# Changing a minibinder against a Micromonospora ABC system protein

The target is the middle component of a three-component ABC system from Micromonospora, possibly just one domain of it.

Target sequence: MTRFAERLPEVAALLNPAFTARVLFESARGFSDGDDDPMPFPLAFLTLPLVLHEETRQALPRDRRKRFAAWVSENPWIVATFPARAPEMVELTREGLRFALRTGMLRVTSEGGLQIGRVPRPLSAAQGADVAACVRAARIVGMWFRTTDIATAFALLGVRP

Starting binder: ESLFLAFLEDFDDPRDLVNMLGGGDDDEDGEFDIDKMTEEEFSKIVTKMLALTGLPKEEQEEILEKLVKKFRKIKKQ

Backbone model:
């Protein structure tokens, strides 16, 4: 079920499990913020819908001090469209997590968090600007998740965990 | 409606779920013998995942019951 990918052909080649695993890894890395804190598992369901949607990704702030709630309030169209998009991308999240867990990029902790493990290789210039933009977006999203209560994050985006 | 339920909906093989949740001992074999996994062990893993959702407890219990029922069905094969 890749209906979202069929709507965004320029990213269709980027939706393979290796790439989506990298995006999930980078959100968990942003969450840890150097402290090795695992990202709560349910937040993985929000990562790809925020990062892989071009208009949402392009609206992300350059200022890393912007709070998630403030950004959502400034971009109300995100709430209008996110609830339809997020369920459609659950399959991509599942396959990306499967890849990330099998390769050791992530592991599930006894508390139900996603711990970063083996760091993937740096991006090459050949991978293109869209890949780099998604990686940067994933880190921003992960940092927001670190400072946002889980129930609040889902409520702000209009979805149920 | 629940993203977590949608995530779990397509698991026909609880081995796959256990491998994902166990953090991959990644051992050589990498496969769990489903005959070794008990309903109680499966229920514990799913309960931990559901607890992180923040859903009302009654809803967590409903989702857990659906998944345990699916697990029993697979074990009967």
């Amino acid at each position: 079920m890749t209906r979202f990918a069929e709507r965004l052909p320029e990213v269709a080649a980027l939706l393979n499990p290796a790439f989506t695993a990298r995006v999930l890894f980078e959100s968990a890395r942003g969450f840890s913020d150097g402290d090795d804190d695992p990202m709560p598992f349910p937040l993985a369901f929000l990562t790809l819908p925020l990062v892989l949607h071009e208009e949402t990704r392009q609206a992300l702030p350059r200022d890393r001090r912007k709070r998630f709630a403030a950004w959502v309030s400034e971009n109300p169209w995100i709430v209008a469209t996110f609830p339809a998009r997020a369920p459609e991308m659950v399959e991509l999240t599942r396959e990306g997590l499967r890849f990330a867990l099998r390769t050791g990029m992530l592991r599930v902790t006894s508390e139900g968090g996603l711990q970063i493990g083996r760091v993937p290789r740096p991006l090459s210039a050949a991978q293109g600007a869209d890949v780099a933009a998604c990686v940067r977006a994933a880190r921003i999203v992960g940092m927001w998740f670190r400072t946002t209560d889980i129930a609040t994050a889902f409520a702000l985006l209009g979805v149920r965990p | 409606e629940s993203l977590f339920l949608a995530f779990l909906e397509d698991f026909d093989d609880p081995r796959d779920l256990v491998n994902m949740l166990g953090g991959g001992d990644d051992d050589e074999d990498g496969e769990f013998d489903i005959d070794k996994m008990t309903e109680e062990e499966f229920s514990k893993i799913v309960t931990k995942m559901l607890a992180l959702t923040g859903l009302p407890k009654e809803e967590q219990e409903e989702i857990l019951e659906k998944l345990v029922k699916k697990f029993r069905k697979i074990k009967k094969q």

Every structure here, and every gain, loss or tie in affinity, is computed rather than measured.

## 1. F7E + M20R + L21M

This mutant is far less likely to bind, by the model, and has no reliable pose. In the starting design, binder Phe7 rests against target Phe41, Phe45, Val90, Arg94 and Leu97, while binder Met20 touches target Leu97 and Leu101. Putting charges on these largely hydrophobic surfaces is probably costly. Binder Leu21 only grazed target Val108.

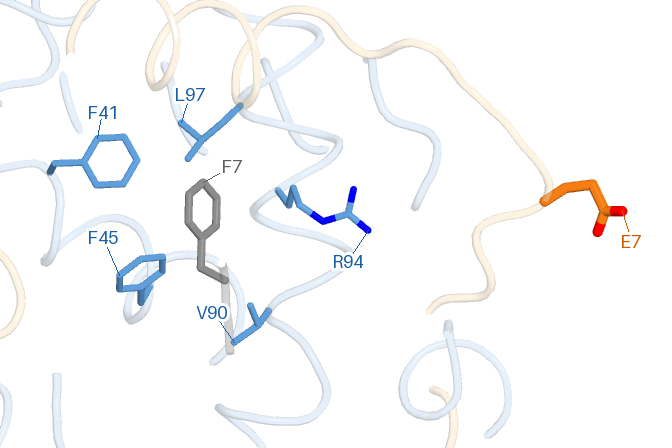
F7E overlaid on the starting pose near target Phe41, Phe45 and Val90, with the old side chain gray, the new one orange and target residues blue. In every panel, a dashed line is a polar contact in that particular model; the text counts only contacts that most of the models share.

## 2. M20N + M49S

These changes are expected to reduce affinity sharply, and no dependable complex emerges. Binder Met20 covered target Leu97 and Leu101, and binder Met49 lay against target Phe41. Short, polar replacements probably cover these oily side chains poorly, though their separate effects are unknown.

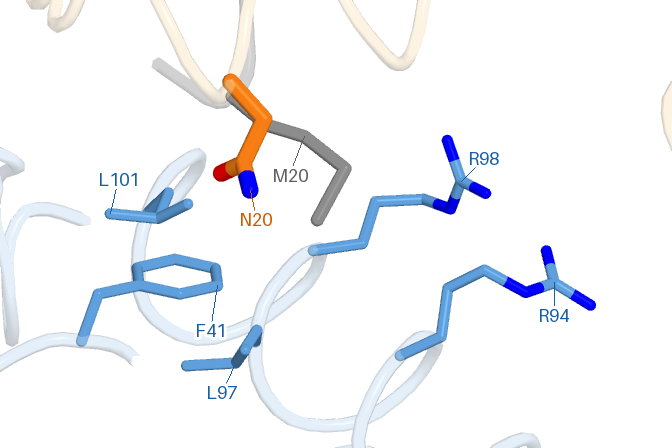
M20N overlaid on the starting pose near target Leu97 and Leu101.

## 3. M20A + L52M

Predicted affinity is essentially unchanged, so the starting design remains the running best. Binder Ala20 loses target Leu97 and only brushes Leu101. Binder Met52, in the third helix, keeps leucine's contacts with target Pro42 and Gly112 and adds Pro40 and Ile150. The loss and gain may cancel, or both may matter little.

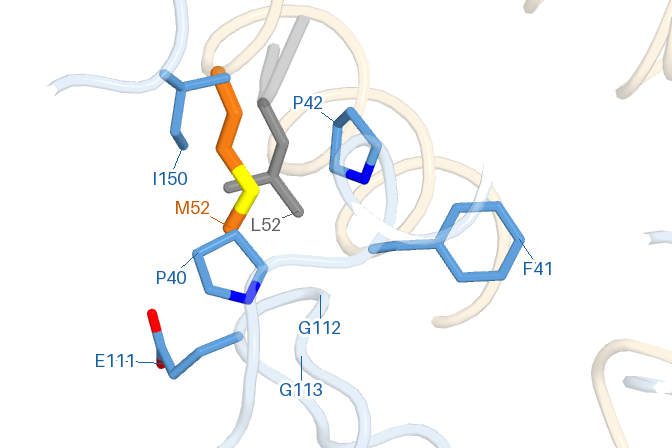
L52M beside target Pro40, Pro42, Gly112 and Ile150.

## 4. L52A

L52A is expected to enhance affinity and becomes the running best. Binder Ala52 keeps target Pro42 but gives up Gly112, while binder Leu21 gains contact with target Phe41. Removing the branched leucine may let neighboring side chains settle against the target, so a local loss of contact need not hurt.

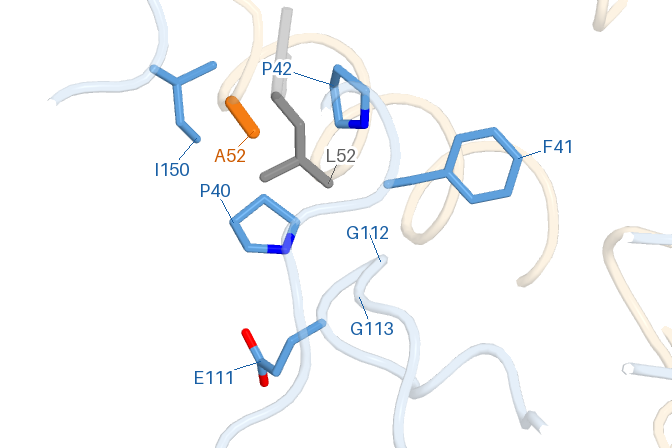
L52A beside target Pro42 and Gly112.

## 5. D16T

By the model, this mutant is much less likely to bind, and its placement is uncertain. Binder Asp16, in the second helix, formed salt bridges with target Arg98 and Arg102. Neutral threonine cannot replace them, which suggests that negative charge matters here.

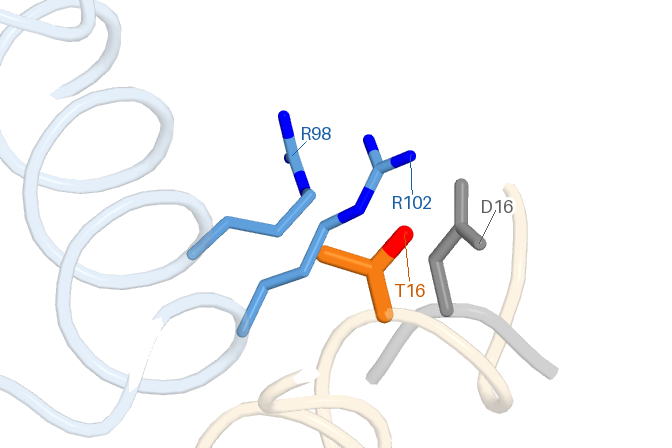
D16T near target Arg98 and Arg102.

## 6. L3Q + F7W

A large reduction in affinity is expected, with no trustworthy pose. Binder Leu3, in the N-terminal loop, nestled among target Phe45, Ala86, Pro87 and Val159, a poor setting for polar glutamine. Tryptophan may also be too bulky for binder Phe7's place beside target Phe41 and Phe45. Either change could be responsible.

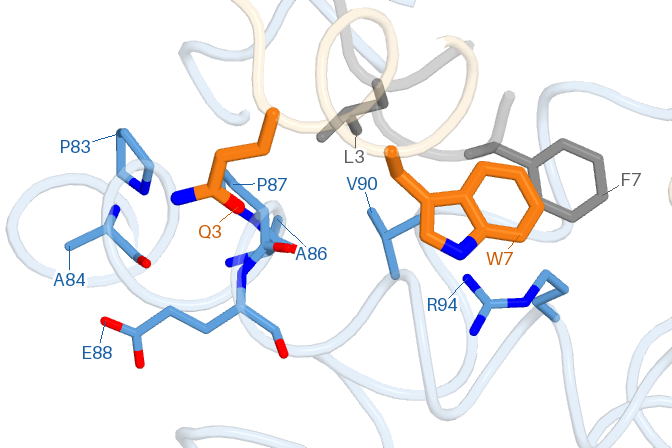
L3Q + F7W overlaid on the running best's pose near target Ala86, Pro87, Val90 and Arg94.

## 7. L3N + L21V + L55M

The model makes this mutant far less likely to bind and cannot place it reliably. Asparagine brings a polar amide to binder Leu3's hydrophobic site, a plausible cause. However, binder Leu21's contact with target Phe41 and binder Leu55's with target Pro161 may also suffer.

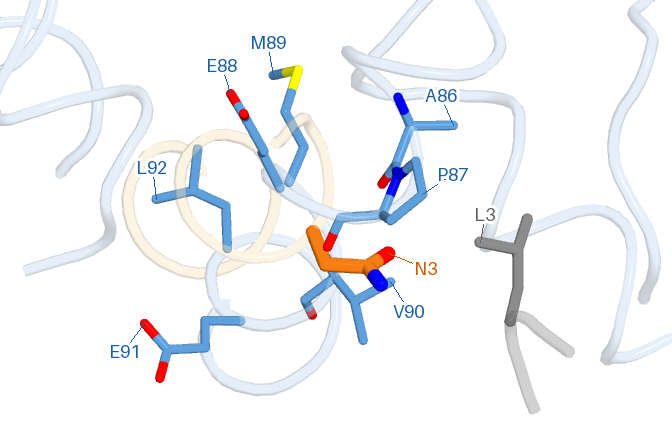
L3N overlaid on the running best's pose near target Ala86, Pro87 and Val90.

## 8. D16E + N19F

This pair is expected to enhance affinity, and both changes join L52A in the running best. Binder Glu16 keeps the salt bridge to target Arg98 and lies along its side chain, though the bridge to Arg102 goes. Binder Asn19 had no lasting contact, whereas Phe19 rests on target Leu101 and Arg102. Binder Met20 also gains target Leu97. Keeping the charge while adding hydrophobic cover probably helps, but neither change is tested alone.

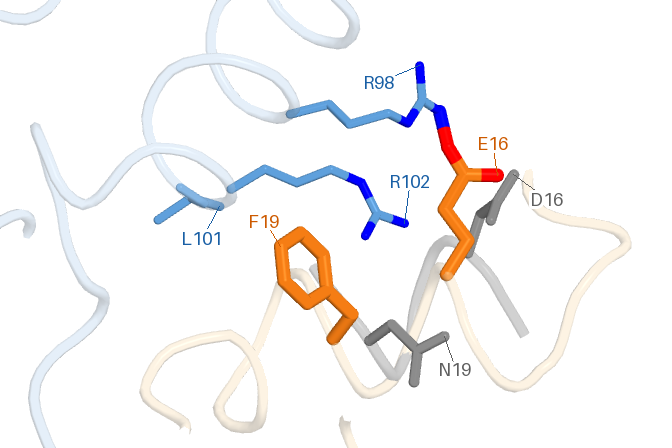
D16E + N19F beside target Arg98, Leu101 and Arg102.

## 9. A6K

A6K leaves predicted affinity about the same and is not kept. Binder Ala6, in the first helix, touched target Val90, and lysine adds Pro87 without forming a salt bridge. The position probably lies at the interface rim, where a charged tip can stay in water.

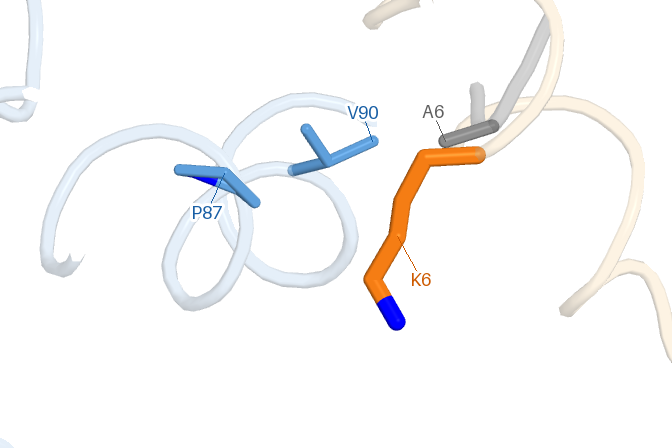
A6K beside target Pro87 and Val90.

## 10. L3I + M49F

Together these changes are expected to reduce affinity greatly. Binder Ile3 gains target Phe154 but loses Ala86, Pro87 and the backbone hydrogen bond to Pro161. Binder Phe49 keeps target Phe41 but loses methionine's contacts with Val108 and Gly112. Binder Lys48 and Thr53 also part from target Glu111 and Pro161, respectively, suggesting a shift of the third helix that cannot be assigned to either change.

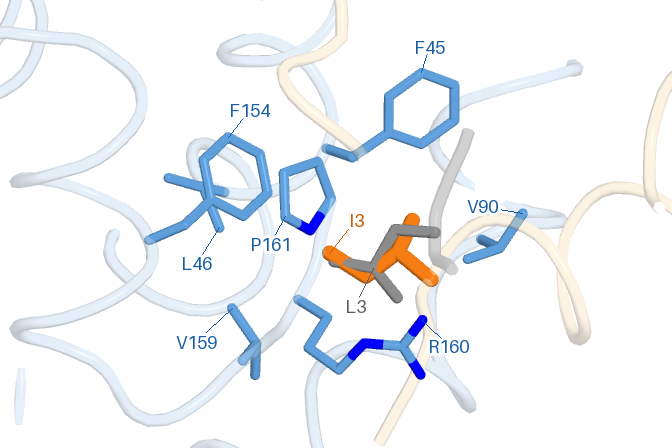
L3I near target Phe45, Phe154, Val159 and Pro161.

## 11. L3I + D10Q

This mutant is much less likely to bind, by the model. Binder Ile3 retains the backbone hydrogen bonds to target Arg160 and Pro161, but trades Ala86, Pro87 and Val159 for side-chain contact with Val90 and Pro161. In the loop after the first helix, binder Asp10 only skimmed target Arg94, while Gln10 lies against Glu91 and Arg94. Altered fit and lost charge are both possible causes.

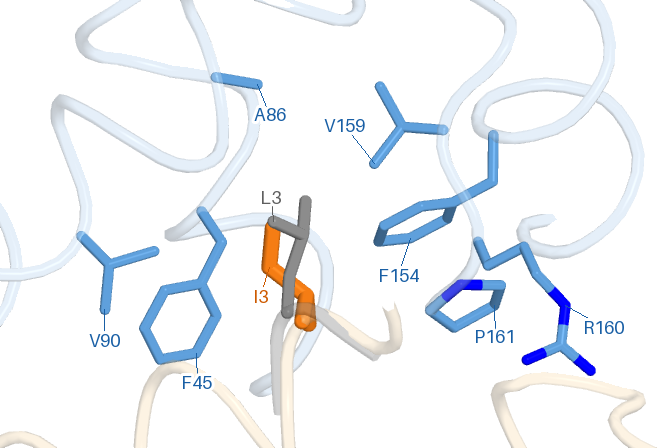
L3I near target Phe45, Val90, Arg160 and Pro161.

## 12. D10Q

Alone, D10Q is expected to reduce affinity steeply, so the previous result need not reflect L3I. Binder Gln10 touches target Val90, Glu91 and Arg94, but binder Phe19 loses target Leu101 and Arg102, and binder Glu16 no longer lies along target Arg98. The new contacts may displace the second helix, and aspartate's attraction to Arg94 may matter even at a distance.

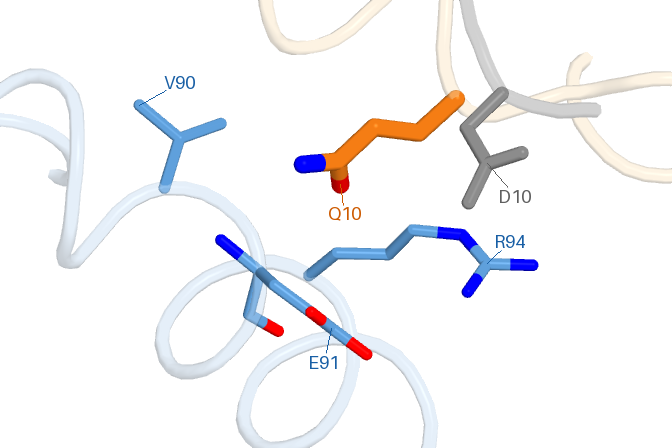
D10Q beside target Val90, Glu91 and Arg94.

## 13. L3R + M49F

Binding is far less likely by the model, which finds no convincing pose. Arginine brings a charge to binder Leu3's nonpolar site, close to the like-charged target Arg160. That is a plausible cause, although replacing binder Met49 beside target Phe41, Val108 and Gly112 could contribute.

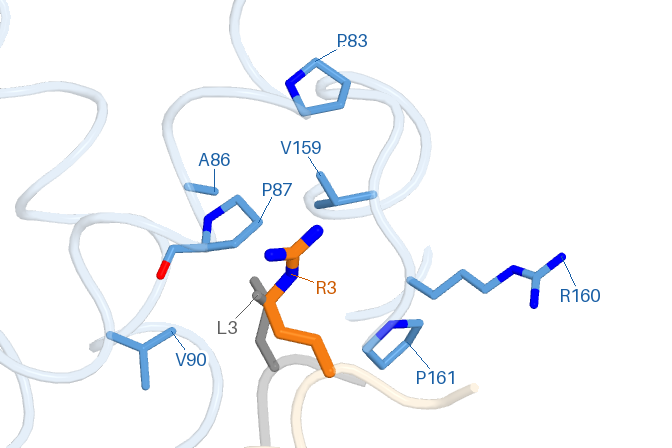
L3R overlaid on the running best's pose near target Ala86, Pro87, Val159 and Arg160.

## 14. F4T + F7I + K48H

These changes are expected to reduce affinity severely, leaving the pose unresolved. Binder Phe4 met target Phe41 and Phe45, and binder Phe7 met target Phe45, Val90 and Arg94. Smaller, branched side chains probably cannot replace those rings. Mostly neutral histidine is also a poor substitute in binder Lys48's salt bridge with target Glu111.

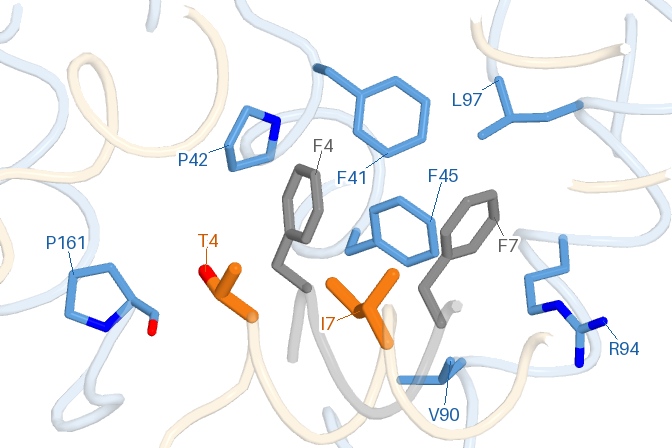
F4T + F7I overlaid on the running best's pose near target Phe41, Phe45 and Val90.

## 15. K48R + M49F + A52M

This mutant is far more likely to bind, by the model, and becomes the running best. Binder Arg48 exchanges the salt bridge with target Glu111 for a hydrogen bond to the Ser110 backbone. Binder Phe49 keeps target Phe41, Val108 and Gly112, and binder Met52 extends from target Pro42 to Pro40 and Gly112.

Elsewhere, binder Leu3 gains target Phe154, binder Phe4 gains target Pro42, and binder Asp10 forms a backbone hydrogen bond with target Arg94. Binder Ser2 and Leu3 lose hydrogen bonds to target Pro161 and Arg160, respectively, and binder Glu16 lies less closely against target Arg98.

The third helix may fit better as a unit, but no single change earns the credit. Phe49's earlier poor results both came with a replacement of Leu3.

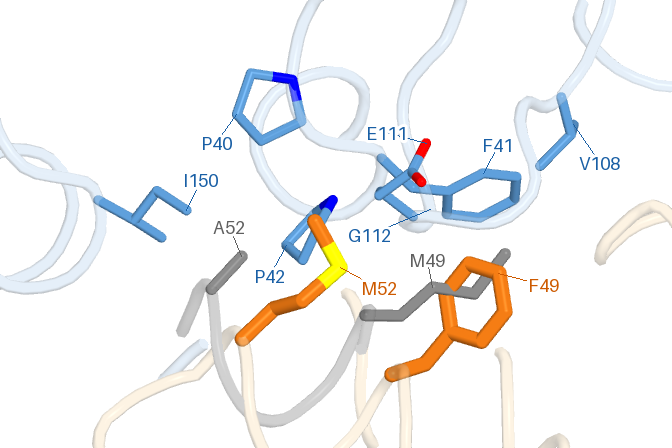
M49F + A52M beside target Pro40, Phe41, Pro42, Val108 and Gly112.

## 16. F7W + M52Y + T53I

A steep fall in affinity is expected, and the model settles on no clear pose. Each change adds bulk: at binder Phe7 against target Phe41 and Phe45, at binder Met52 against target Pro40, Pro42 and Gly112, and at binder Thr53 against target Pro161. Crowding is plausible, though its source is unclear.

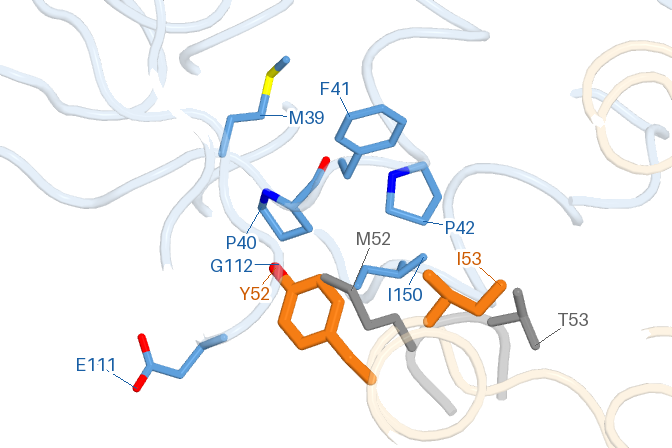
M52Y + T53I overlaid on the running best's pose near target Pro40, Pro42 and Gly112.

## 17. E1Q + L3I + F49L

This combination is expected to reduce affinity. Binder Gln1, like the glutamate before it, only brushes the target. Binder Ile3 loses target Val159, and binder Leu49 loses target Val108. Binder Met52 gains target Ile150, but the backbone hydrogen bonds from binder Phe7 and Asp10 to target Arg94 disappear, as does binder Glu16's salt bridge to target Arg102. Small packing losses may thus spread across the interface.

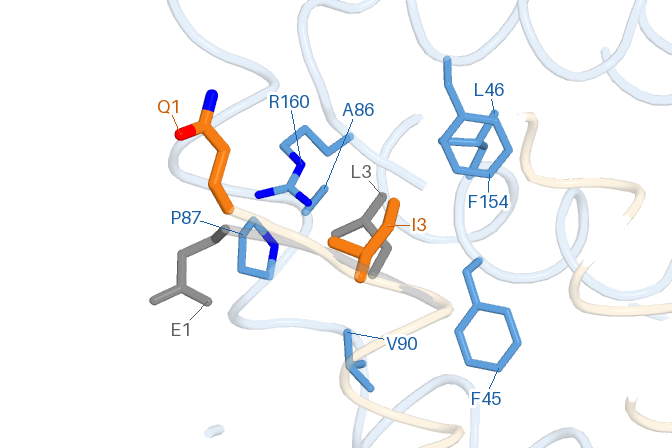
E1Q + L3I near target Phe45, Pro87, Phe154 and Arg160.

## 18. M52D

With M52D, the binder is much less likely to bind, by the model, and has no credible pose. Binder Met52 lay against target Pro40, Pro42 and Gly112. This site has accommodated leucine, alanine and methionine, so charge is a likelier problem than size. Aspartate would shed water without a positive partner, near target Glu111.

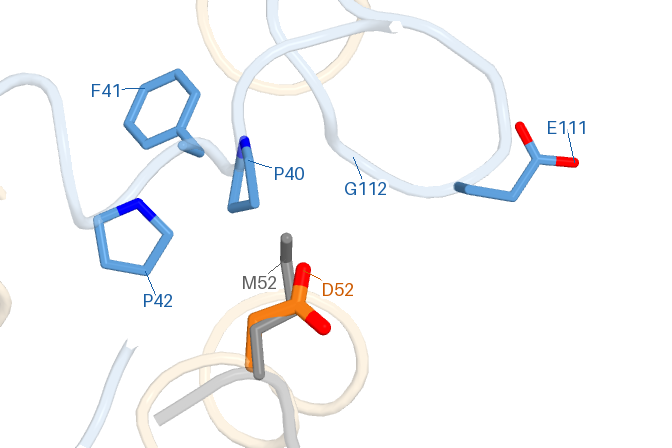
M52D near target Pro40, Pro42, Glu111 and Gly112.

## What this target wants from a binder

The best design is mutant 15, which carries D16E + N19F + K48R + M49F + L52M relative to the start and is far more likely to bind, by the model.

Final binder: ESLFLAFLEDFDDPRELVFMLGGGDDDEDGEFDIDKMTEEEFSKIVTRFLAMTGLPKEEQEEILEKLVKKFRKIKKQ

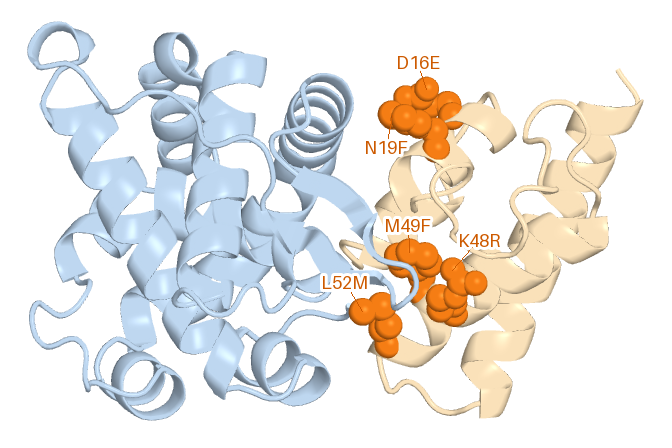
The whole final complex, with the target pale blue, the binder pale orange and side chains that differ from the start as orange spheres.

The predictions favor a hydrophobic center, with binder Leu3, Phe4 and Phe7 covering the surface around target Phe41, Phe45 and Pro87. Binder Phe49 and Met52 extend this cover toward target Val108, Pro42 and Gly112, with Arg48 bonding to the target Ser110 backbone. Binder Phe19 and Met20 cover target Leu101. Most of these preferences come from combined changes, so individual contributions remain uncertain.

Single changes support keeping acidic side chains at binder position 10, facing target Arg94, and position 16, facing target Arg98 and Arg102. Binder position 6 accepts either alanine or lysine.

The predictions disfavor negative charge at binder position 52 and neutral replacements at 10 and 16. Every mutant that replaces Leu3 or Phe7 also fares worse, though always with other changes present. Extra contact at one position does not ensure higher predicted affinity, so judge each change by the whole interface.